Interviewer: The target is a phosphohistidine phosphatase from unclassified Bacteroidota, with the sequence: MKNNAKTLYLLRHGEAYDFTAEVDDFNRKLTPDGEQQVLQIAHYLQENSIKIDVVISSQAERAVSSANIIRKQLNLPQVELEECLYPCTSSCIYNTIISIDDNVNNILIVGHNPGLTAFAQEYMQLETMHLGTSGIISCSYDTNSWAEFALNTAKRNFVTSPK

The starting minibinder is: MADLSPAERAEYRRLREEFEELAREYVEYVKEVRARRREERGGGEKRYGFTAEENAEANRRVRRVRRILSRILELLA

Predicted structure:
């Protein structure tokens, strides 16, 4: 009955405008190209029948917008906002994951570099230097509890980015 | 893939026992923290992660467990 796999998806937000005198970093919006980047990833997930139970996002505008593009395209529940993911650190990503109820099997976290890349290198076998905007990496862990995901060998499912 | 010597097999069993004990204690700690956070969130509020102190403690515990795991994997390599 119980699923023995916990699956993590880690997405970097899409390309965003630079901050200005009127728009600080928190409120930077996705560019049209950034929206298209994320939509390509949403189509990829849809075409591969990817199951996501919970979407957790940084509160920054560009992350929320990215998360919502995925949510709407895949018809998922409302995005959960996590304050510590802005600014995003590997430690916050770790702590977000271990706080998740064990009945949740498939999670998507939307965040920012460099923390996203650092986490993926340590816990998701990312071998390259970084995730680009709208880059996504996925691993599964043979466990029935998020508390212990880091105590298991990660099985890399995929790493991809928009074309 | 190595045949383990008798000394290596004894060390492997010792490390496995230590790993299982510390991993259980770590998981129990995390579940206790989750339970506290669930009670504090109440109805209608967003979930929150761990406090800074809880984060530091969880990180300390998991690093200890992962060090033992790494040692085990080296013996099996």
């Amino acid at each position: 009955m119980k699923n023995n796999a916990k699956t993590l998806y880690l997405l970097r937000h899409g390309e965003a405008y630079d901050f200005t005198a009127e728009v600080d970093d928190f409120n930077r919006k996705l560019t049209p190209d950034g929206e298209q980047q994320v939509l390509q990833i949403a189509h990829y997930l849809q075409e591969n029948s990817i199951k996501i139970d919970v979407v957790i996002s940084s509160q920054a505008e560009r992350a929320v917008s990215s998360a919502n593009i995925i949510r709407k395209q895949l018809n998922l529940p409302q995005v959960e906002l996590e304050e510590c993911l802005y600014p995003c650190t590997s430690s916050c990503i770790y702590n977000t994951i271990i706080s998740i109820d064990d009945n949740v099997n498939n999670i998507l976290i939307v965040g920012h570099n460099p923390g996203l890349t650092a986490f993926a290198q340590e816990y998701m076998q990312l071998e390259t230097m970084h995730l680009g905007t709208s880059g996504i990496i996925s691993c599964s862990y043979d466990t029935n509890s998020w508390a212990e995901f880091a105590l298991n060998t990660a099985k890399r499912n995929f790493v991809t980015s928009p074309k | 893939m190595a045949d383990l010597s008798p000394a290596e097999r004894a060390e492997y069993r010792r490390l496995r026992e230590e790993f299982e004990e510390l991993a259980r204690e770590y998981v129990e700690y995390v579940k206790e923290v989750r339970a506290r956070r669930r009670e504090e969130r109440g109805g209608g509020e967003k979930r929150y992660g761990f406090t800074a102190e809880e984060n530091a403690e969880a990180n300390r515990r998991v690093r200890r467990v992962r060090r033992i795991l790494s040692r085990i994997l080296e013996l099996l390599a």

Designer: Every structure and outcome here is a prediction, with no measured affinity behind it.

Interviewer: Take the binder's alanine 23 to leucine and valine 65 to leucine. Ala23 grazes the target's Leu151, and Val65 rests on it. Is this expected to enhance or reduce affinity?

Designer: Neither, so the starting design remains our reference. Leu23 reaches the target's Glu148, while Leu65 still meets Leu151, apparently trading one hydrophobic contact for an equivalent one.

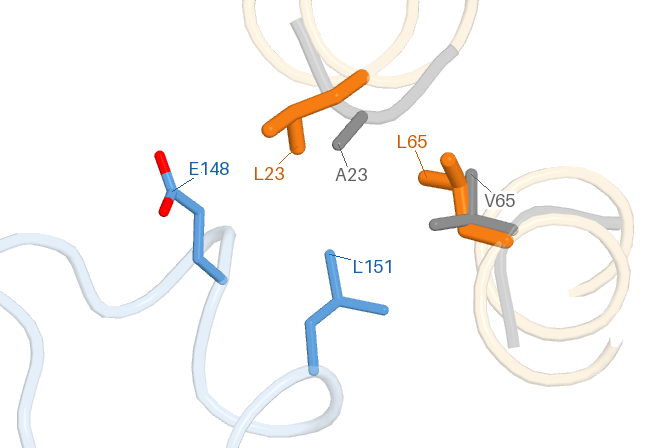
Alanine 23 and valine 65 to leucine near the target's Glu148 and Leu151, with old side chains gray, new ones orange and target residues blue. In every panel, a dashed line is a polar contact in that particular model; the discussion ignores those that don't recur across predictions.

Interviewer: Next, phenylalanine 50 to histidine and arginine 66 to isoleucine. Phe50 lies against the target's Ile98 and Ser99; Arg66 contacts its Tyr123 and Ala150, hydrogen-bonding to the latter's backbone. Is predicted binding worse or better?

Designer: Worse. His50 only brushes the target's Asn95, and Ile66 keeps just Tyr123, having no side-chain hydrogen-bond donor. Either loss could be responsible.

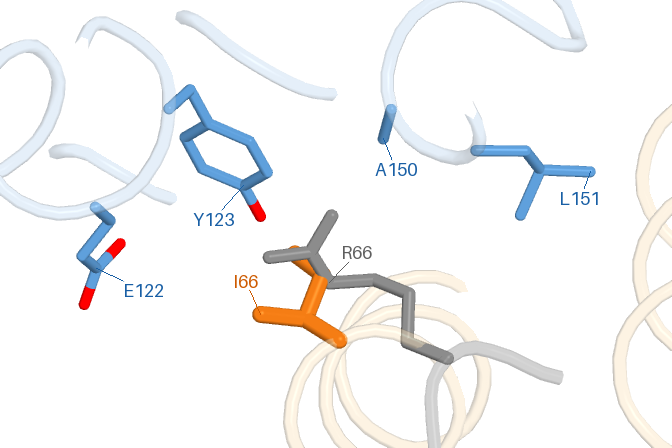
Arginine 66 to isoleucine, with the target's Glu122, Tyr123 and Ala150.

Interviewer: Suppose we try tyrosine 26 to threonine, arginine 34 to lysine and arginine 66 to histidine. On the target, Tyr26 hydrogen-bonds to Tyr94 and the Ala147 backbone and touches Leu151. Arg34 bonds to the Ile98 backbone, touches Ala147 and forms a salt bridge with Asp102. A predicted upgrade?

Designer: No, a downgrade. Lys34 keeps the salt bridge, but Thr26 hardly reaches Tyr94, and His66 bonds to the target's Glu122 instead of Ala150. The shorter side chains at 26 and 66 may be the cost.

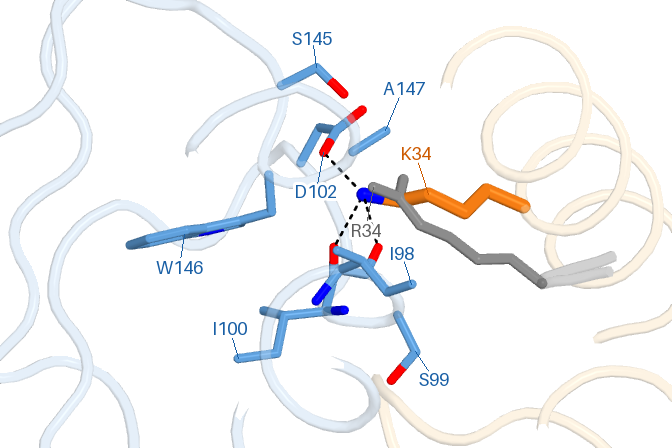
Arginine 34 to lysine, with the target's Ile98, Ile100 and Asp102.

Interviewer: What is expected of arginine 34 to serine, asparagine 59 to threonine and arginine 66 to valine? Besides the arginines' contacts, Asn59 hydrogen-bonds to the target's Ser91.

Designer: A large reduction in affinity. The variant has no reliable binding pose, so its contacts are unknown. Shortening both arginines plausibly removes an anchor from each helix.

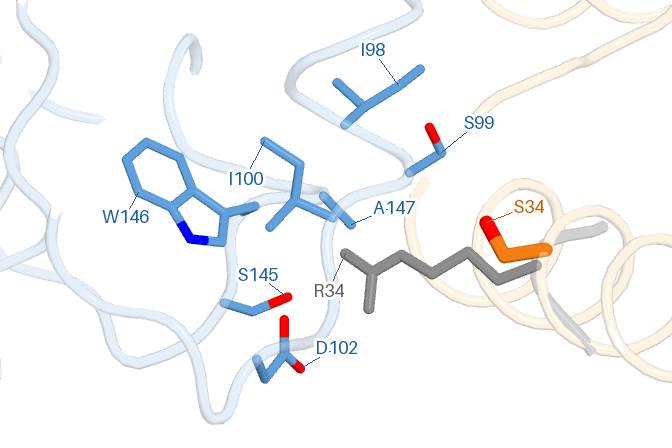
Arginine 34 to serine, with the target's Ile98 and Asp102.

Interviewer: Is modelled binding worse or better with valine 62 to tyrosine, valine 65 to lysine and arginine 66 to methionine? Val62 sits on the target's Tyr94, Val65 on Leu151 and Arg66 on Tyr123 and Ala150.

Designer: Far worse, again without a dependable pose. Added bulk, a charge beside a leucine and a lost hydrogen-bond donor are all suspects.

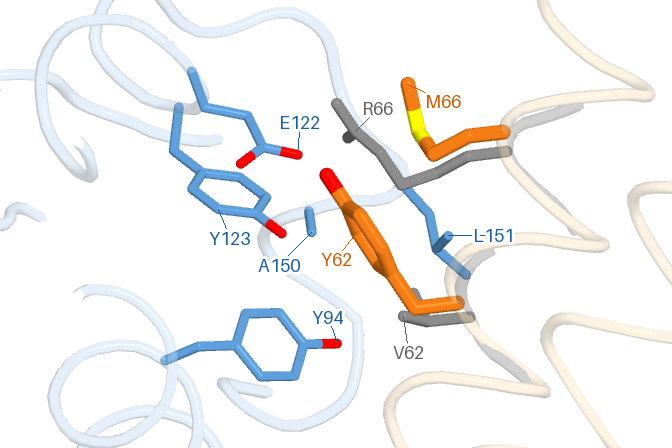
Valine 62 to tyrosine and arginine 66 to methionine, overlaid on the reference pose by the target's Tyr94, Tyr123 and Ala150.

Interviewer: Say we swap arginine 34 to glutamine, tyrosine 48 to proline and arginine 66 to lysine. Tyr48, in the loop, skims the target's Glu82. Would that be an upgrade?

Designer: No, a predicted downgrade. Gln34 keeps the bond to Ile98 but loses the salt bridge, Pro48 makes no lasting contact, and Lys66 loses Ala150. Positive charge alone may not replace arginine's reach and forked tip.

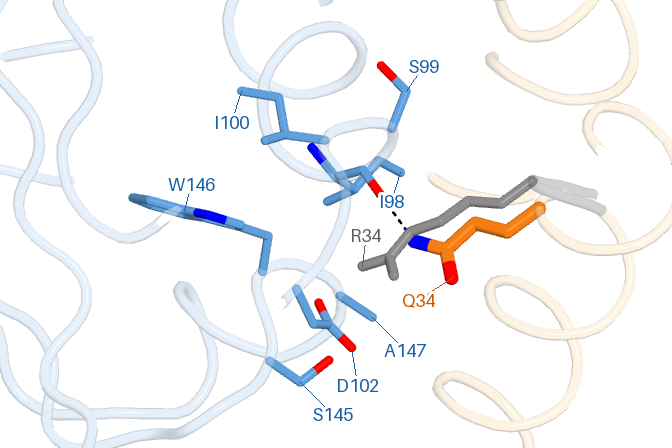
Arginine 34 to glutamine, with the target's Ile98 and Asp102.

Interviewer: Now lysine 46 to leucine and asparagine 55 to leucine. Lys46 has no stable contact, and Asn55 hydrogen-bonds to the target's Asn95. Enhancing or reducing?

Designer: Expected to be enhancing, and this variant becomes the reference. Leu46 nestles against the target's Glu80 and pairs backbones with Asp101, while Leu55 stays against Asn95 without the hydrogen bond. The loop seems better seated, though neither mutation is isolated.

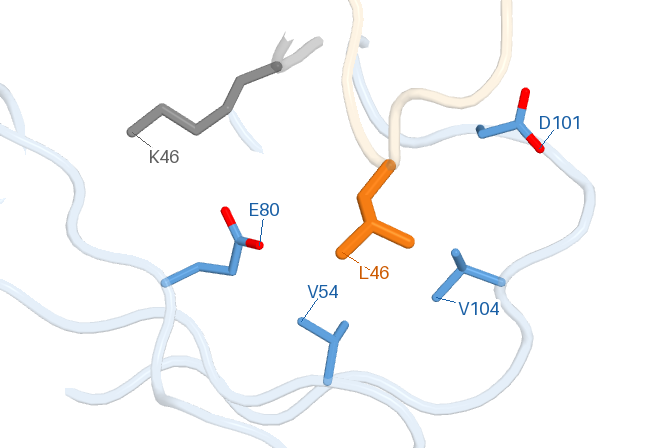
Lysine 46 to leucine, with the old binder overlaid on the new pose by the target's Glu80 and Asp101.

Interviewer: How does predicted binding fare with alanine 23 to lysine, arginine 47 to isoleucine and glycine 49 to lysine? Ala23 grazes the target's Leu151, and Gly49 holds nothing. Arg47 pairs with the target's Glu82, bonds to its Leu81 backbone and touches Ile100.

Designer: Better, so all three join the reference. Lys23 lies along Leu151, Ile47 meets the target's Ile56 and Glu80, and Lys49 has no consistent partner. Nonpolar packing may outweigh an exposed salt bridge here.

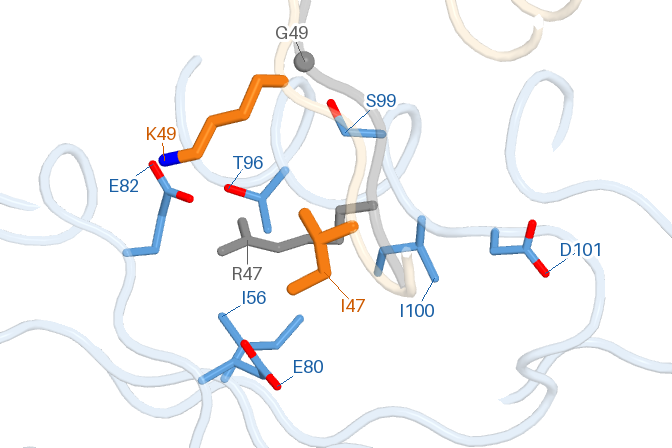
Arginine 47 to isoleucine and glycine 49 to lysine, with the target's Ile56, Glu80 and Glu82.

Interviewer: Would arginine 34 to asparagine with valine 65 to isoleucine be an upgrade? Arg34 now holds the target's Asp102 and the backbones of Ile98 and Ile100; Val65 rests on Leu151.

Designer: No, a large predicted downgrade. Ile65 keeps its contact, but Asn34 retains only the Ile98 bond. Since leucine at 65 seemed tolerated, losing arginine's length and charge is the likelier cause.

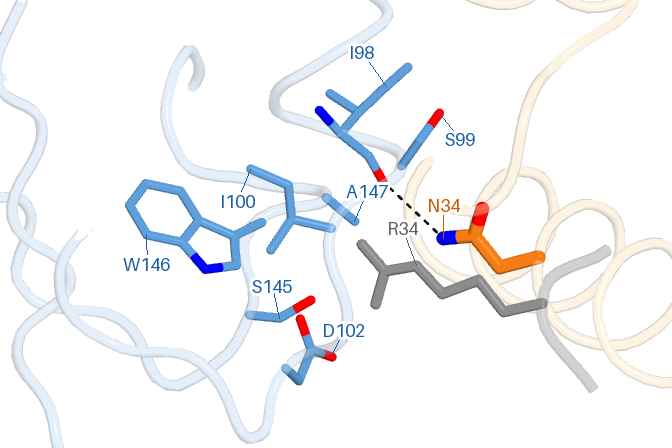
Arginine 34 to asparagine, with the target's Ile98, Ile100 and Asp102.

Interviewer: Consider lysine 23 to glycine and leucine 69 to methionine. Lys23 touches the target's Leu151, while Leu69 currently has no firm contact. Is affinity expected to rise or fall?

Designer: Neither, and the reference stands. Gly23 nearly lets go of Leu151 as Met69 picks it up. The changes may cancel, or both may matter little.

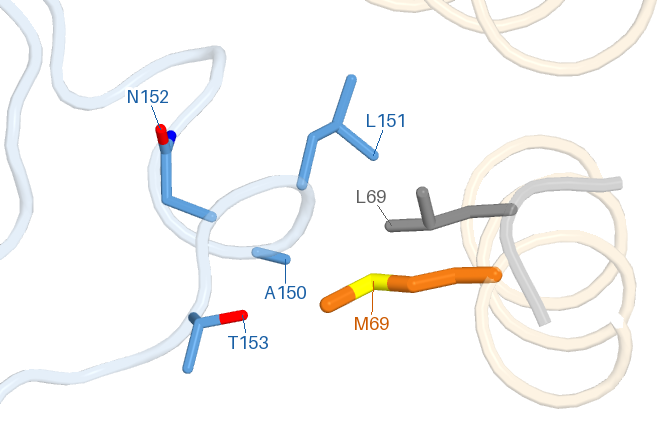
Leucine 69 to methionine, with the target's Leu151 and Asn152.

Interviewer: Is binding worse or better with tyrosine 48 to glutamine, threonine 51 to proline and valine 62 to phenylalanine? On the target, Tyr48 now pairs backbones with Ser99 and both touches and hydrogen-bonds to Asp101. Val62 sits on Tyr94, and Thr51 is free.

Designer: Predicted to be worse. Gln48 loses Asp101, and Pro51 stays free. Phe62 adds the target's Ala150 and Leu151, but the binder's Arg66 loses its bond to Ala150, perhaps crowded by the ring.

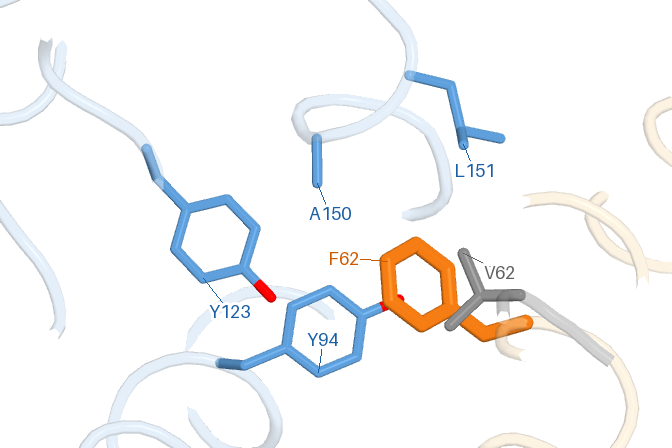
Valine 62 to phenylalanine, with the target's Tyr94, Ala150 and Leu151.

Interviewer: Suppose valine 62 to phenylalanine comes with phenylalanine 50 to leucine and asparagine 59 to glutamate. Phe50 now touches the target's Ser99, and Asn59 bonds to its Asn95. An upgrade?

Designer: No, a modelled downgrade. Leu50's backbone bonds to Asn95 and Glu59 to the target's Ser91, but Phe62 leaves Tyr94 for Ala150 and Leu151. Bulk at 62 is the recurring suspect.

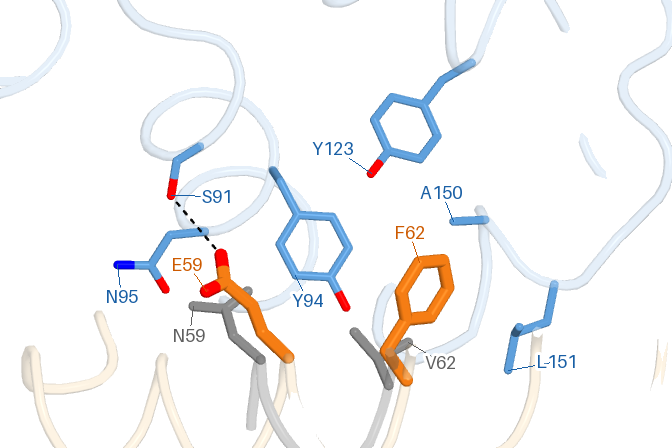
Valine 62 to phenylalanine and asparagine 59 to glutamate, with the target's Ser91, Tyr94 and Leu151.

Interviewer: What about tyrosine 26 to glutamine, arginine 41 to lysine and tyrosine 48 to glutamine? Tyr26 engages the target's Tyr94, Ala147 and Leu151, Tyr48 its Ser99 and Asp101, and Arg41 nothing steadily.

Designer: Expected to reduce affinity. Gln26 keeps the Tyr94 bond and Leu151 but releases Ala147, Gln48 releases Asp101, and Lys41 stays unengaged. Either missing ring could matter.

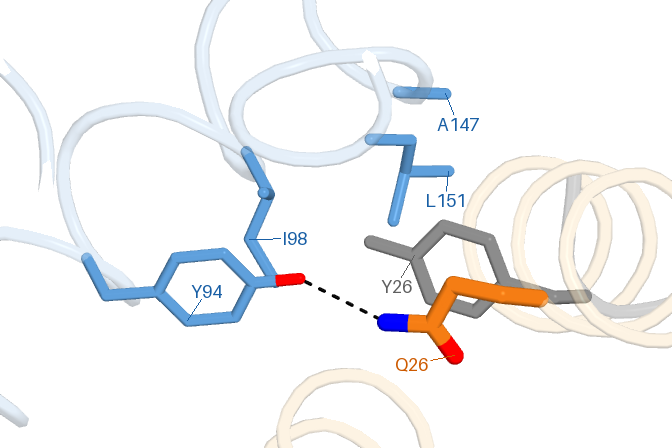
Tyrosine 26 to glutamine, with the target's Tyr94, Ala147 and Leu151.

Interviewer: Is predicted binding worse or better with lysine 31 to glutamate and asparagine 59 to glycine? Lys31 skirts the target's Asp102 and Ser145, and Asn59 bonds to Asn95.

Designer: Essentially unchanged, so neither is kept. Glu31 puts negative charge near Asp102, and Gly59 loses the bond. Both sound costly, and the contacts don't settle why they aren't.

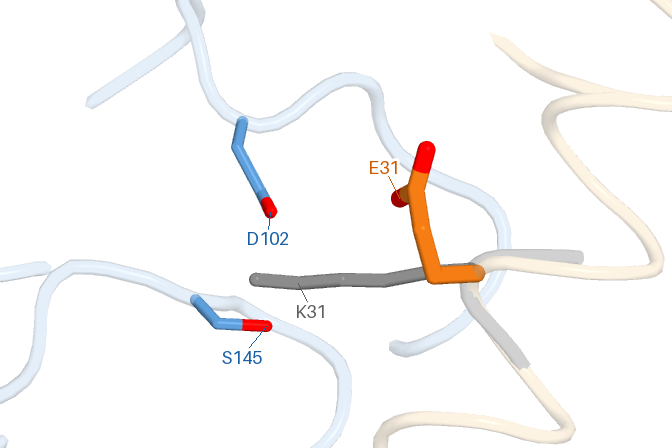
Lysine 31 to glutamate, with the target's Asp102 and Ser145.

Interviewer: Imagine phenylalanine 50 to methionine, valine 62 to methionine and arginine 66 to tryptophan. On the target, Phe50 touches Ser99, Val62 touches Tyr94, and Arg66 now pairs with Glu122 besides bonding to Ala150. An upgrade?

Designer: No, a steep predicted downgrade. Met50 meets the target's Ile98, while Met62 and Trp66 both shift onto Leu151. Hydrophobic contact there apparently cannot replace arginine's polar bonds and the packing on Tyr94.

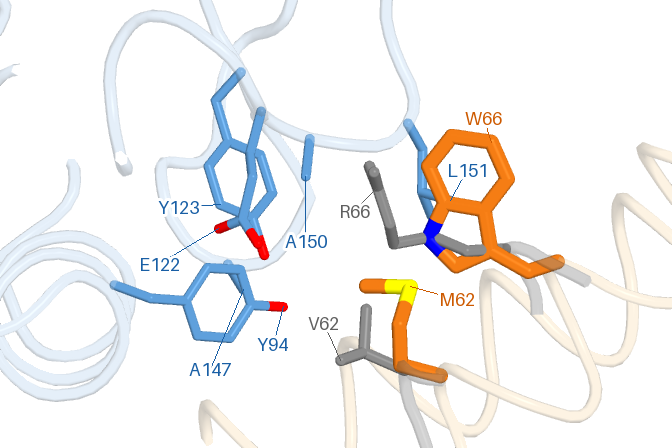
Arginine 66 to tryptophan and valine 62 to methionine, with the target's Tyr94, Glu122 and Leu151.

Interviewer: Are glutamate 45 to tyrosine and leucine 69 to threonine expected to enhance or reduce affinity? Glu45 just brushes the target's Asp101, and Leu69 has no regular partner.

Designer: Neither, and the reference stays. Tyr45 also only brushes Asp101, and Thr69 stays free, so both are probably too peripheral to matter.

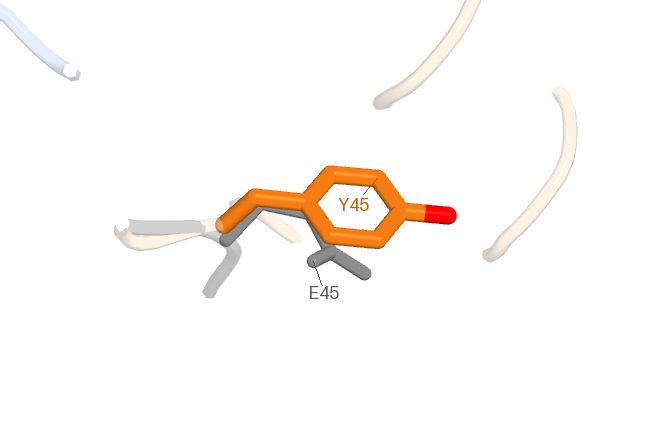
Glutamate 45 to tyrosine, with no target residue close enough to draw.

Interviewer: Now pair tyrosine 26 to glutamine and tyrosine 48 to glutamine with glycine 43 to aspartate. The tyrosines hold the same target residues as before, and Gly43 holds none. Worse or better?

Designer: Worse, by prediction. Asp43 finds no partner, and the glutamines again give up Ala147 and Asp101. The repeat points to those shared mutations without separating them.

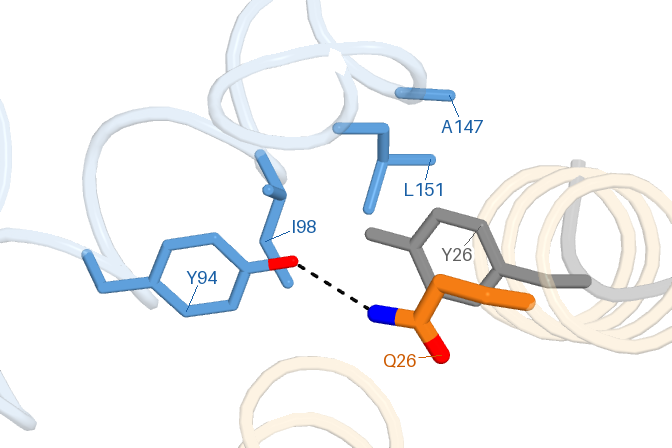
Tyrosine 26 to glutamine, with the target's Tyr94, Ile98 and Ala147.

Interviewer: Suppose we combine tyrosine 26 to glutamine, phenylalanine 50 to leucine and asparagine 59 to glutamate. On the target, Tyr26 meets Tyr94, Ala147 and Leu151, Phe50 meets Ser99, and Asn59 meets Asn95. An upgrade?

Designer: Yes, a predicted upgrade, and the new reference. Gln26 keeps Tyr94 and Leu151. Leu50 touches the target's Ile98 and bonds to Asn95 through its backbone, while Glu59 bonds to the target's Ser91 and lies against Tyr94. All three appeared in losing variants, which casts suspicion on their companions there, Gln48 and Phe62. Yet Tyr48 loses Asp101 here too, so that contact alone cannot explain those losses.

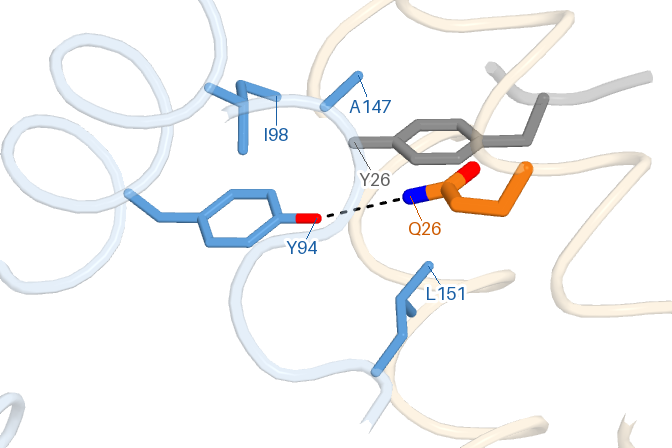
Tyrosine 26 to glutamine, with the target's Tyr94, Ile98 and Leu151.

Interviewer: Take valine 30 to methionine, lysine 49 to leucine and leucine 69 to phenylalanine. On the target, Val30 touches Ile98 and Ala147, and Leu69 now touches Asn152. Lys49 lies against Cys84 and Asn95 and forms a salt bridge with Glu82. Enhancing or reducing?

Designer: Expected to be reducing. Met30 keeps its partners, Leu49 loses Cys84 and the salt bridge, and Phe69 only grazes the target's Thr153. The binder's Gln26 also loses its bond to Tyr94. The missing charge or the extra bulk could be responsible.

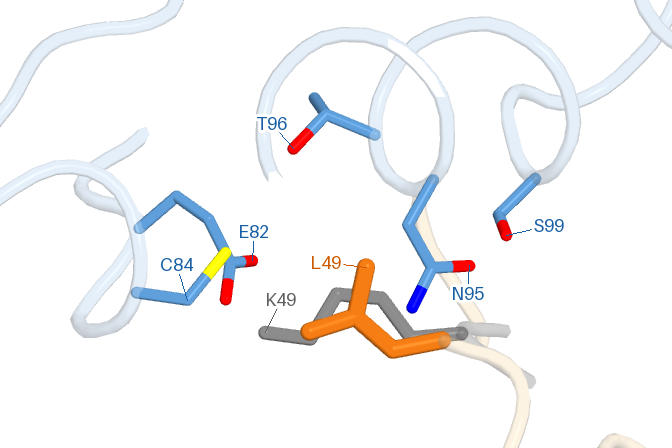
Lysine 49 to leucine, with the target's Glu82, Cys84 and Asn95.

Interviewer: Which design is best overall?

Designer: The reference carrying Lys23, Gln26, Leu46, Ile47, Lys49, Leu50, Leu55 and Glu59. It is predicted to bind far better than the start, with a confidently modelled interface: MADLSPAERAEYRRLREEFEELKREQVEYVKEVRARRREERGGGELIYKLTAEELAEAERRVRRVRRILSRILELLA

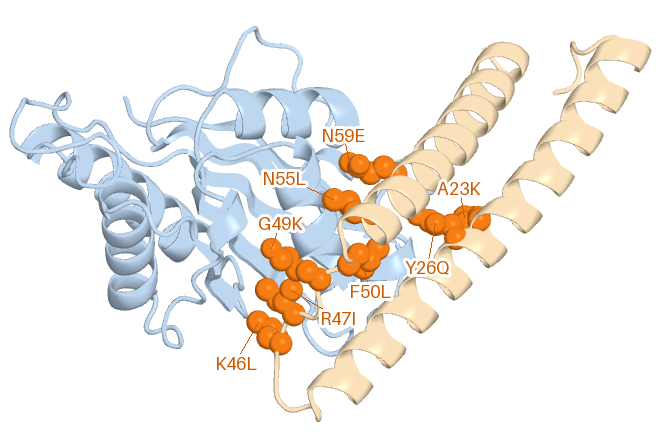
The final complex, with the target pale blue, the binder pale orange and side chains differing from the start as orange spheres.

Interviewer: What does this target want from a binder?

Designer: The predictions favor an arginine anchor on each helix. Arg34 holds the target's Asp102 and the Ile98 and Ile100 backbones, and Arg66 holds its Glu122 and Ala150 backbones. Every variant replacing either does worse, though always alongside other mutations.

They also favor compact hydrophobic residues: Val30 on the target's Ile98 and Ala147, Val62 on its Tyr94, and valine or leucine at 65 on its Leu151. Position 26 seems to need the reach to hydrogen-bond to Tyr94. Leu55 and Glu59 cover the target's helix around Ser91.

In the binder's loop, they favor aliphatic residues at 46, 47 and 50, Tyr48 with its backbone paired to the target's Ser99, and Lys49 facing Glu82. Positions 31, 45 and 69 look more forgiving. What they disfavor is replacing the arginines or Tyr48, enlarging position 62, and trading polar anchors for hydrophobic bulk.